# Mutations in a minibinder against a Bauldia cupin protein

Proline was the signature residue of this site, recurring along loops that lay beside short helices on the target, a cupin domain-containing protein from Bauldia. The binder was a helical, 72-residue minibinder. All structures and binding effects described here were predicted by computation, not measured in a laboratory.

Target sequence: MSGLKIRRVVTGTSPDGKAMIASDTVLESDGIAMMPGAGFVSIWGADGPQTLPTSGEKPDYTTWFPPAAGYRVEQITIPPSSTPPTPDLDMAEAAAEMNRKLPGLLEHMDPKHPGMHRTDTIDVVYVMSGRCVVELEGGETTDLGPGDILIQNGTRHAWRVPYDEPCTVLSISVGAARNG

Starting binder sequence: SRRERAREIIRRIIALIREFQFYLVFNYYLLEKNGDDDEILEALEAAYRNFEEQLRALIRELREVLESDDDD

Computed backbone of the complex, before any changes:
């Protein structure tokens, strides 16, 4: 089992105008063969402006990264970098699984910068447990541990965990316009 | 210790292999989606040369540690 379970409690407004607990759910991540030990949980999000009141129904979205004016709330577990790769991996099946479980993720990877990605988002990343290293495309790095916050302003970067324990983060990404 | 140093190098080798597997699947996806592209093929060749160079360096480091007089 990768990552921690996360309890999601959602409030809403009933048809007669009263506040309520609309849902109370435990979310879990599935494994992804291409990234053994990694965990991904889509918690909440939207693709555009929201109107209140709401019943607490989850907004409709599919892609892992938000469009402009959208946002995503996600829990991500990054395994130790030395986690063994999946033996006998079928590349076609692995790519198909990735596209099904994390739609849009592969499109944001850059063949010119292996292991790094860039998104048109501003991300607030909170380290829930473990430690990680963020590497920027120029080679500059920073270490993060529990309680630390990273504000990722759309720069190309990679996540590494050169430690024995995985790193679990909460990520809130907000879609942004990009010039250039 | 020699034992601890060897284990650390082996962990680095595993990490290198894991990263390369991800890169291979990613480039397989790009080739399937976009067809043959000289830029993608050039990037894959460069990534393979880099992987090979790093692996050779790590194997040299491991050999040096295993031949060391420095034991726990």
């Amino acid at each position: 089992m990768s990552g921690l379970k996360i309890r999601r409690v959602v409030t809403g407004t009933s048809p007669d105008g009263k506040a309520m607990i609309a849902s109370d759910t435990v979310l879990e991540s599935d494994g992804i063969a291409m990234m053994p030990g990694a965990g991904f949980v889509s918690i909440w999000g939207a693709d555009g402006p929201q109107t209140l009141p709401t019943s607490g129904e989850k907004p409709d979205y599919t892609t892992w990264f938000p469009p402009a004016a959208g946002y995503r709330v996600e829990q991500i577990t990054i395994p130790p970098s030395s986690t063994p790769p999946t033996p006998d991996l079928d590349m076609a099946e692995a790519a198909a699984e990735m596209n099904r479980k994390l739609p849009g993720l592969l499109e944001h990877m850059d063949p010119k910068h292996p292991g790094m990605h860039r998104t048109d988002t501003i991300d607030v990343v909170y380290v829930m447990s473990g430690r990680c290293v963020v590497e920027l495309e120029g080679g500059e790095t920073t270490d993060l541990g529990p309680g630390d916050i990273l504000i990722q302003n759309g720069t190309r970067h990679a996540w590494r965990v050169p430690y024995d324990e995985p790193c679990t983060v909460l990520s809130i990404s907000v879609g942004a316009a990009r010039n250039g | 210790s020699r034992r601890e140093r060897a284990r650390e190098i082996i962990r680095r080798i595993i990490a290198l292999i894991r990263e390369f597997q991800f890169y291979l699947v990613f480039n397989y996806y790009l080739l399937e989606k976009n067809g043959d592209d000289d830029e993608i093929l050039e990037a894959l060749e460069a990534a393979y040369r880099n992987f090979e160079e790093q692996l050779r360096a790590l194997i040299r480091e491991l050999r040096e540690v295993l031949e060391s007089d420095d034991d726990d």

The binder's first helix ran from target S81 and S82, past M34, M35 and P36, to E107 and P111. Each mutant was made from the working design, the best so far, and compared with it. All mutations were in the binder.

## R18I

Judged against the working design, R18I conferred greatly diminished predicted binding. Binder R18 had hydrogen-bonded to the backbone of target P36 and T83 and rested against both, as well as P85. The mutant could not be placed reliably on the target, plausibly because isoleucine lacks arginine's reach and hydrogen-bond donors.

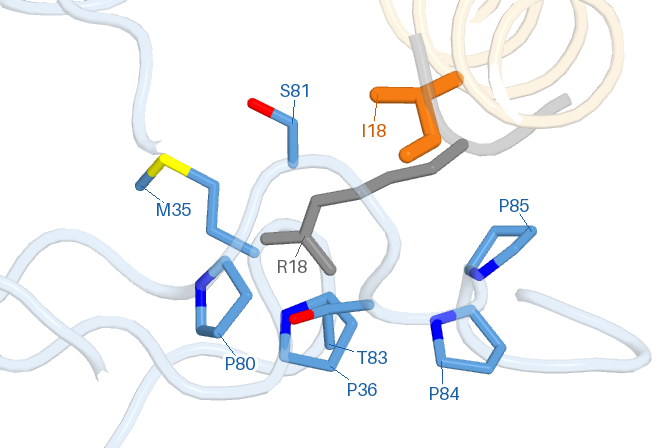
R18I near target P36, T83 and P85, with the old side chain gray, the new one orange and target residues blue. These views use one predicted model apiece and draw its polar contacts as dashes; only those that persist from model to model count as bonds in the text.

## Q21L/Y29V

Q21L/Y29V yielded a binder predicted to grip the target far less firmly. Binder Q21 had lain against target P85 and L89 and hydrogen-bonded to the T86 backbone, while Y29 had covered target A95 and L106 and hydrogen-bonded to E107. Neither new side chain could form such bonds, but no dependable complex emerged and their effects could not be separated.

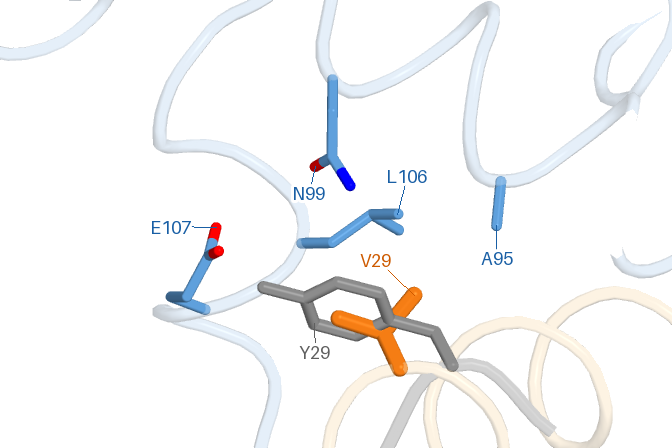
Y29V near target A95, L106 and E107.

## R11K/L24M

With R11K/L24M, the model indicated that the binder may well bind more avidly. Lysine kept the arginine's contact with target S82 and added a salt bridge to D164, whereas methionine only grazed target M91, which leucine had leaned on. The charge pair was the likelier source of the gain, although neither mutation was tested alone. This mutant became the working design.

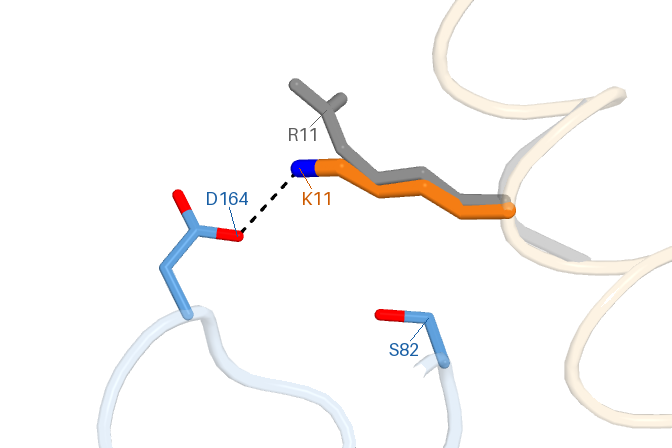
R11K beside target S82 and D164.

## R18M/Q21W/V25W/Y29N

What R18M/Q21W/V25W/Y29N did was sharply reduce predicted binding. It replaced the side chains that hydrogen-bonded to the target's backbone, shortened Y29, and put tryptophan where the small V25 had fitted among target M34, A94 and A95. Lost bonds and crowding were both possible causes, but the binding geometry was too uncertain to tell.

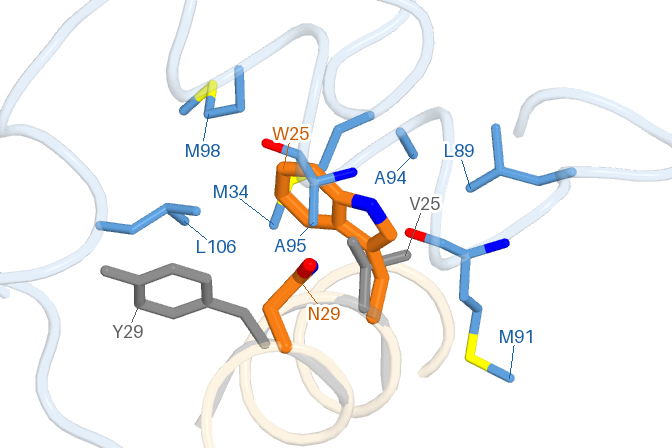
V25W and Y29N laid onto the earlier design's pose, near target M34, A94, A95 and L106.

## I14R

I14R tended to worsen binding in the model. Arginine kept the contact with target S82 and also reached P84, but its charge found no partner. Binder I17 gained contact with target P85, and M24 and V25 with M91, while Q21 left target P85 and Y29 left A95. The helix may have settled less favorably, though the contacts gave no clear cause.

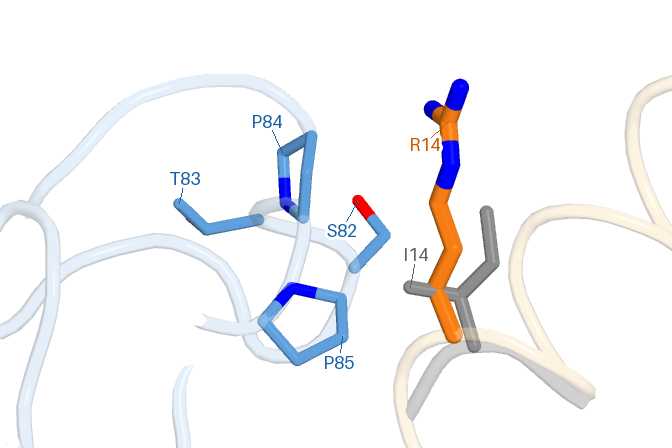
I14R beside target S82 and P84.

## Q21H

The model suggested that Q21H left affinity lower than before. Histidine still met target P85 and L89 but lost the hydrogen bond to the T86 backbone. Binder R18 also parted from target P85, and V25 from A95. A rigid ring was probably less able than glutamine to aim a polar group at that backbone.

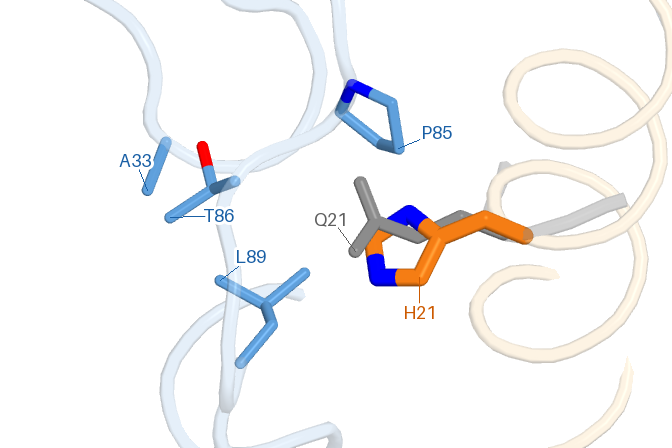
Q21H among target P85, T86 and L89.

## E19D/F26I

Relative to the working design, E19D/F26I conferred little change in predicted binding. The shorter aspartate gave up a salt bridge with target R160. Isoleucine retained only target M109, where phenylalanine had also spanned L106, D110 and P111. New contacts of binder Y29 with target N99, and binder E39 with target K112, may have compensated. The pair was not kept.

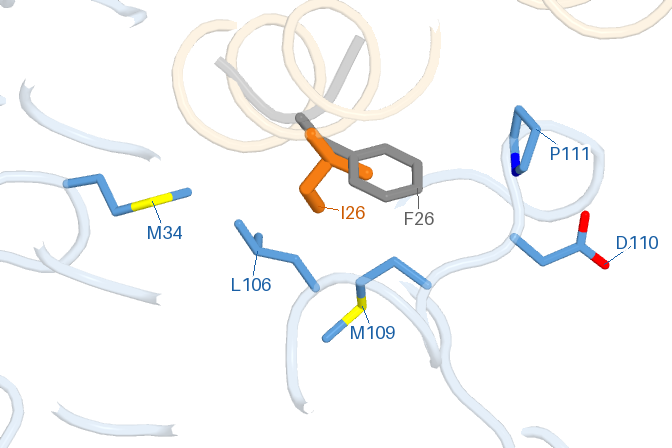
F26I near target L106, M109, D110 and P111.

## Q21A/Y29V

Q21A/Y29V gave a binder expected to hold the target much less firmly, with no trustworthy bound arrangement. Alanine could not replace the glutamine's bond to target T86, and valine offered little of the tyrosine's surface for target A95 and L106. Y29V was shared with Q21L/Y29V, but both mutants also lacked Q21, so its own cost remained unknown.

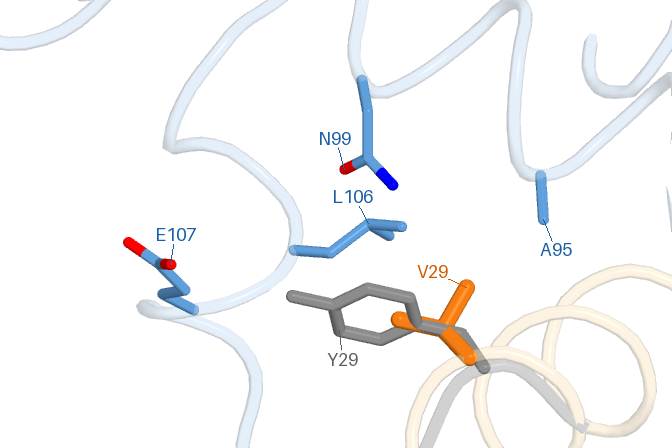
Y29V near target A95, N99, L106 and E107.

## F22Y/K33E

With F22Y/K33E, the binder was predicted to bind less avidly. Tyrosine stayed against target M34 and M35 but lost M109, perhaps because its hydroxyl suited this methionine cluster poorly. Glutamate abolished the lysine's salt bridge with target E107 and brought a like charge to that region. Either mutation could have been responsible.

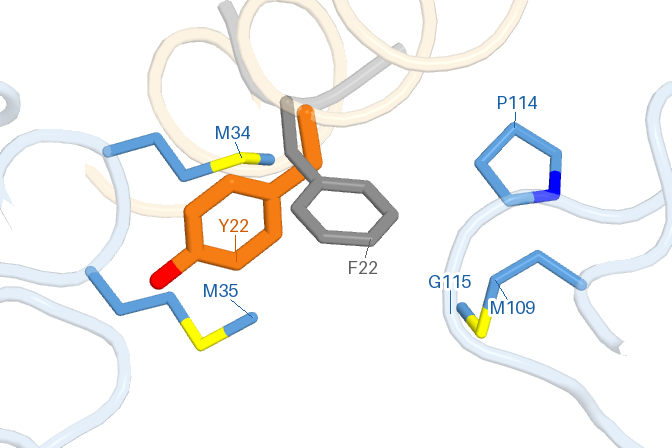
F22Y among target M34, M35 and M109.

## K33W

The effect of K33W was a steep reduction in computed binding. The salt bridge to target E107 disappeared, tryptophan merely brushed target N99, and binder F26 lost contact with target D110. This single mutation suggested that the charge pair mattered, although its loss alone did not explain why the drop exceeded that of F22Y/K33E.

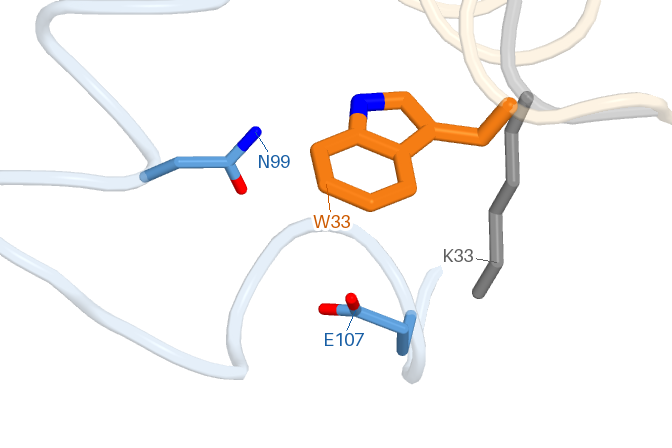
K33W near target N99 and E107.

## L30I

L30I tended to leave predicted binding about the same. Leucine had rested on target P111, whereas isoleucine made no lasting contact. Binder F22 gained target M98 and binder M24 gained target M91, so the leucine contact appeared either minor or easily offset. The mutation was not retained.

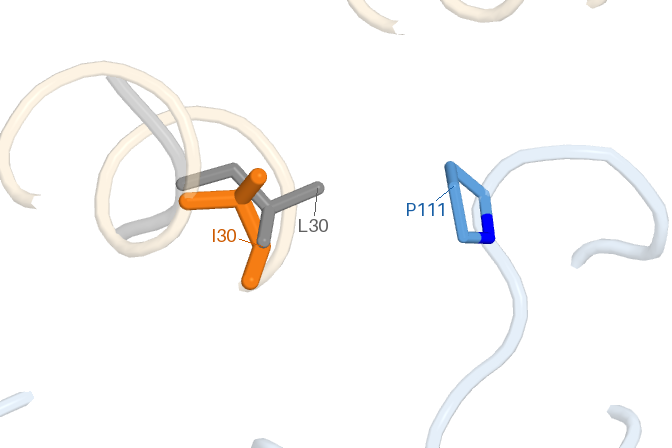
L30I near target P111.

## I17L/Q21E/F26V/A47F

The model suggested that I17L/Q21E/F26V/A47F left affinity higher than before. Leucine, like the isoleucine it replaced, only skimmed target P85. Glutamate, shaped much like glutamine, preserved the bond to the target T86 backbone and nestled against P85, T86 and L89. Valine touched only target M109. On the second helix, phenylalanine reached target P114, where alanine had made no steady contact; proline rings often stack well with aromatics.

Binder E19 and Y23 also gained hydrogen bonds to the target G115 backbone, possibly because the smaller residue 26 let that loop approach. No mutation could be credited alone, and all four entered the working design.

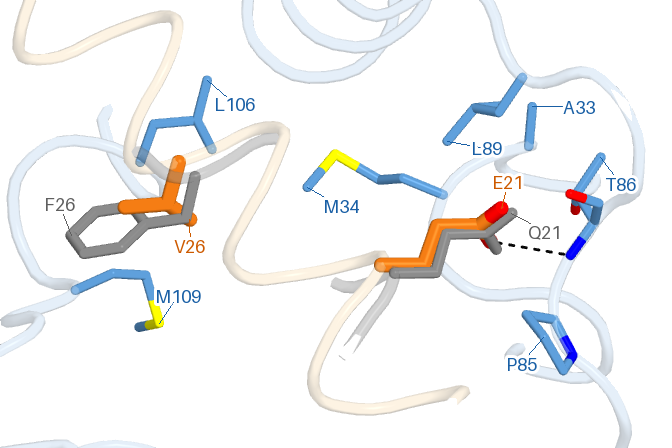
F26V and Q21E near target M109, P85, T86 and L89.

## L17F/R18Q/F22L/L44I

Set against the working design, L17F/R18Q/F22L/L44I conferred much weaker predicted binding. Glutamine touched target P36 and P85 but lost the arginine's backbone bonds to P36 and T83. Residue 17 stayed marginal to target P85, L22 kept all its methionine partners, and I44 largely withdrew from target P111. Given the result for R18I, losing the arginine was the likeliest cause.

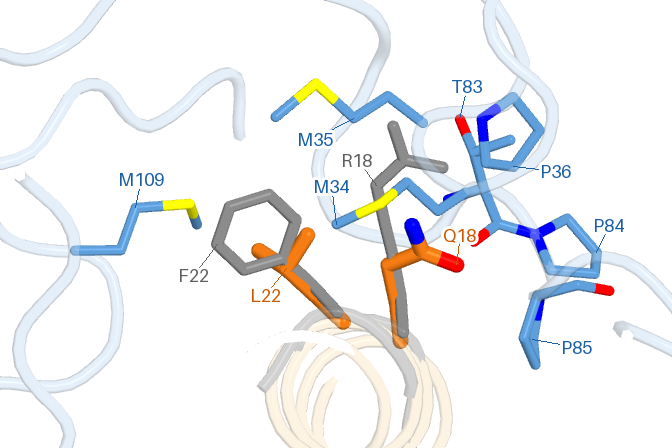
R18Q and F22L near target M34, M35, P36, T83 and M109.

## N27Y

N27Y yielded a binder predicted to grip the target more firmly. Asparagine had scarcely reached target P111, whereas tyrosine lay against it and hydrogen-bonded to its backbone. Pairing an aromatic face with a polar tip apparently outweighed the loss of hydrogen bonds from binder E19 to target G115 and from binder Y29 to target E107. N27Y joined the working design.

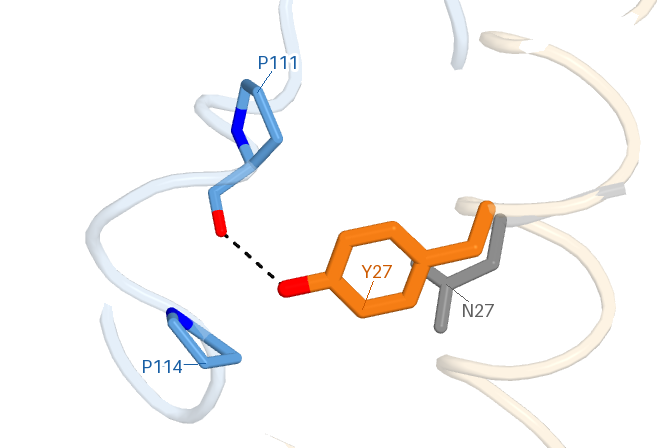
N27Y beside target P111 and P114.

## K11N/F22M/Y28H/K33D

With K11N/F22M/Y28H/K33D, the binder was expected to bind far less avidly. Asparagine and aspartate removed the salt bridges to target D164 and E107, respectively. Methionine lost target M34, and histidine kept target M91 but lost A92. Binder R18 also lost its bond to the target P36 backbone. The damage probably reflected several of these losses together.

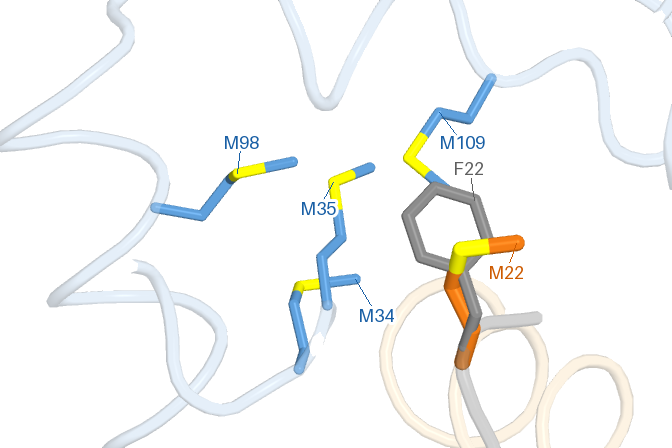
F22M among target M34, M35, M98 and M109.

## The final design and the target's preferences

The best design overall was the N27Y mutant, carrying R11K/I17L/Q21E/L24M/F26V/N27Y/A47F. Its predicted binding was far better than that of the starting binder, and its interface was modelled with confidence.

Final binder sequence: SRRERAREIIKRIIALLREFEFYMVVYYYLLEKNGDDDEILEALEAFYRNFEEQLRALIRELREVLESDDDD

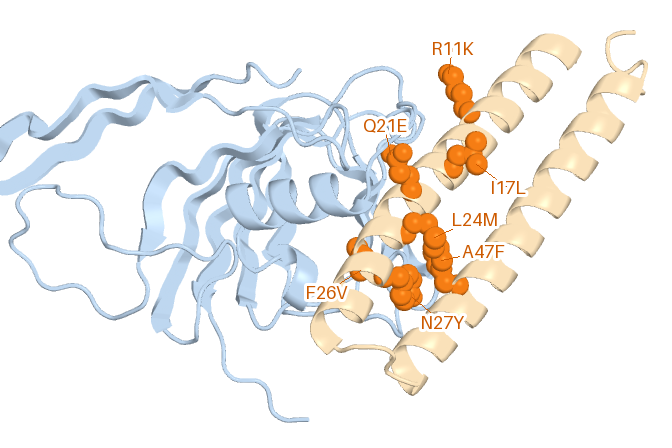
The final complex, with the target pale blue, the binder pale orange and side chains that differ from the start shown as orange spheres.

The predictions favored side chains that hydrogen-bonded to the backbone of the target's proline-rich loops: binder R18 to P36 and T83, glutamate or glutamine at 21 to T86, Y27 to P111, and Y23 to G115. They also favored lysines at binder positions 11 and 33, opposite target D164 and E107.

Between these, the favored designs set binder F22 among the target methionines, a compact V25 against target A94 and A95, and Y28 and Y29 along the target's helical surface, with F47 reaching target P114. Evidence for these positions came only from combined mutants. Position 26 accepted smaller hydrophobic residues, and position 30 tolerated isoleucine.

The predictions argued against replacing R18 or K33, losing the hydrogen bond at position 21, or placing arginine at position 14.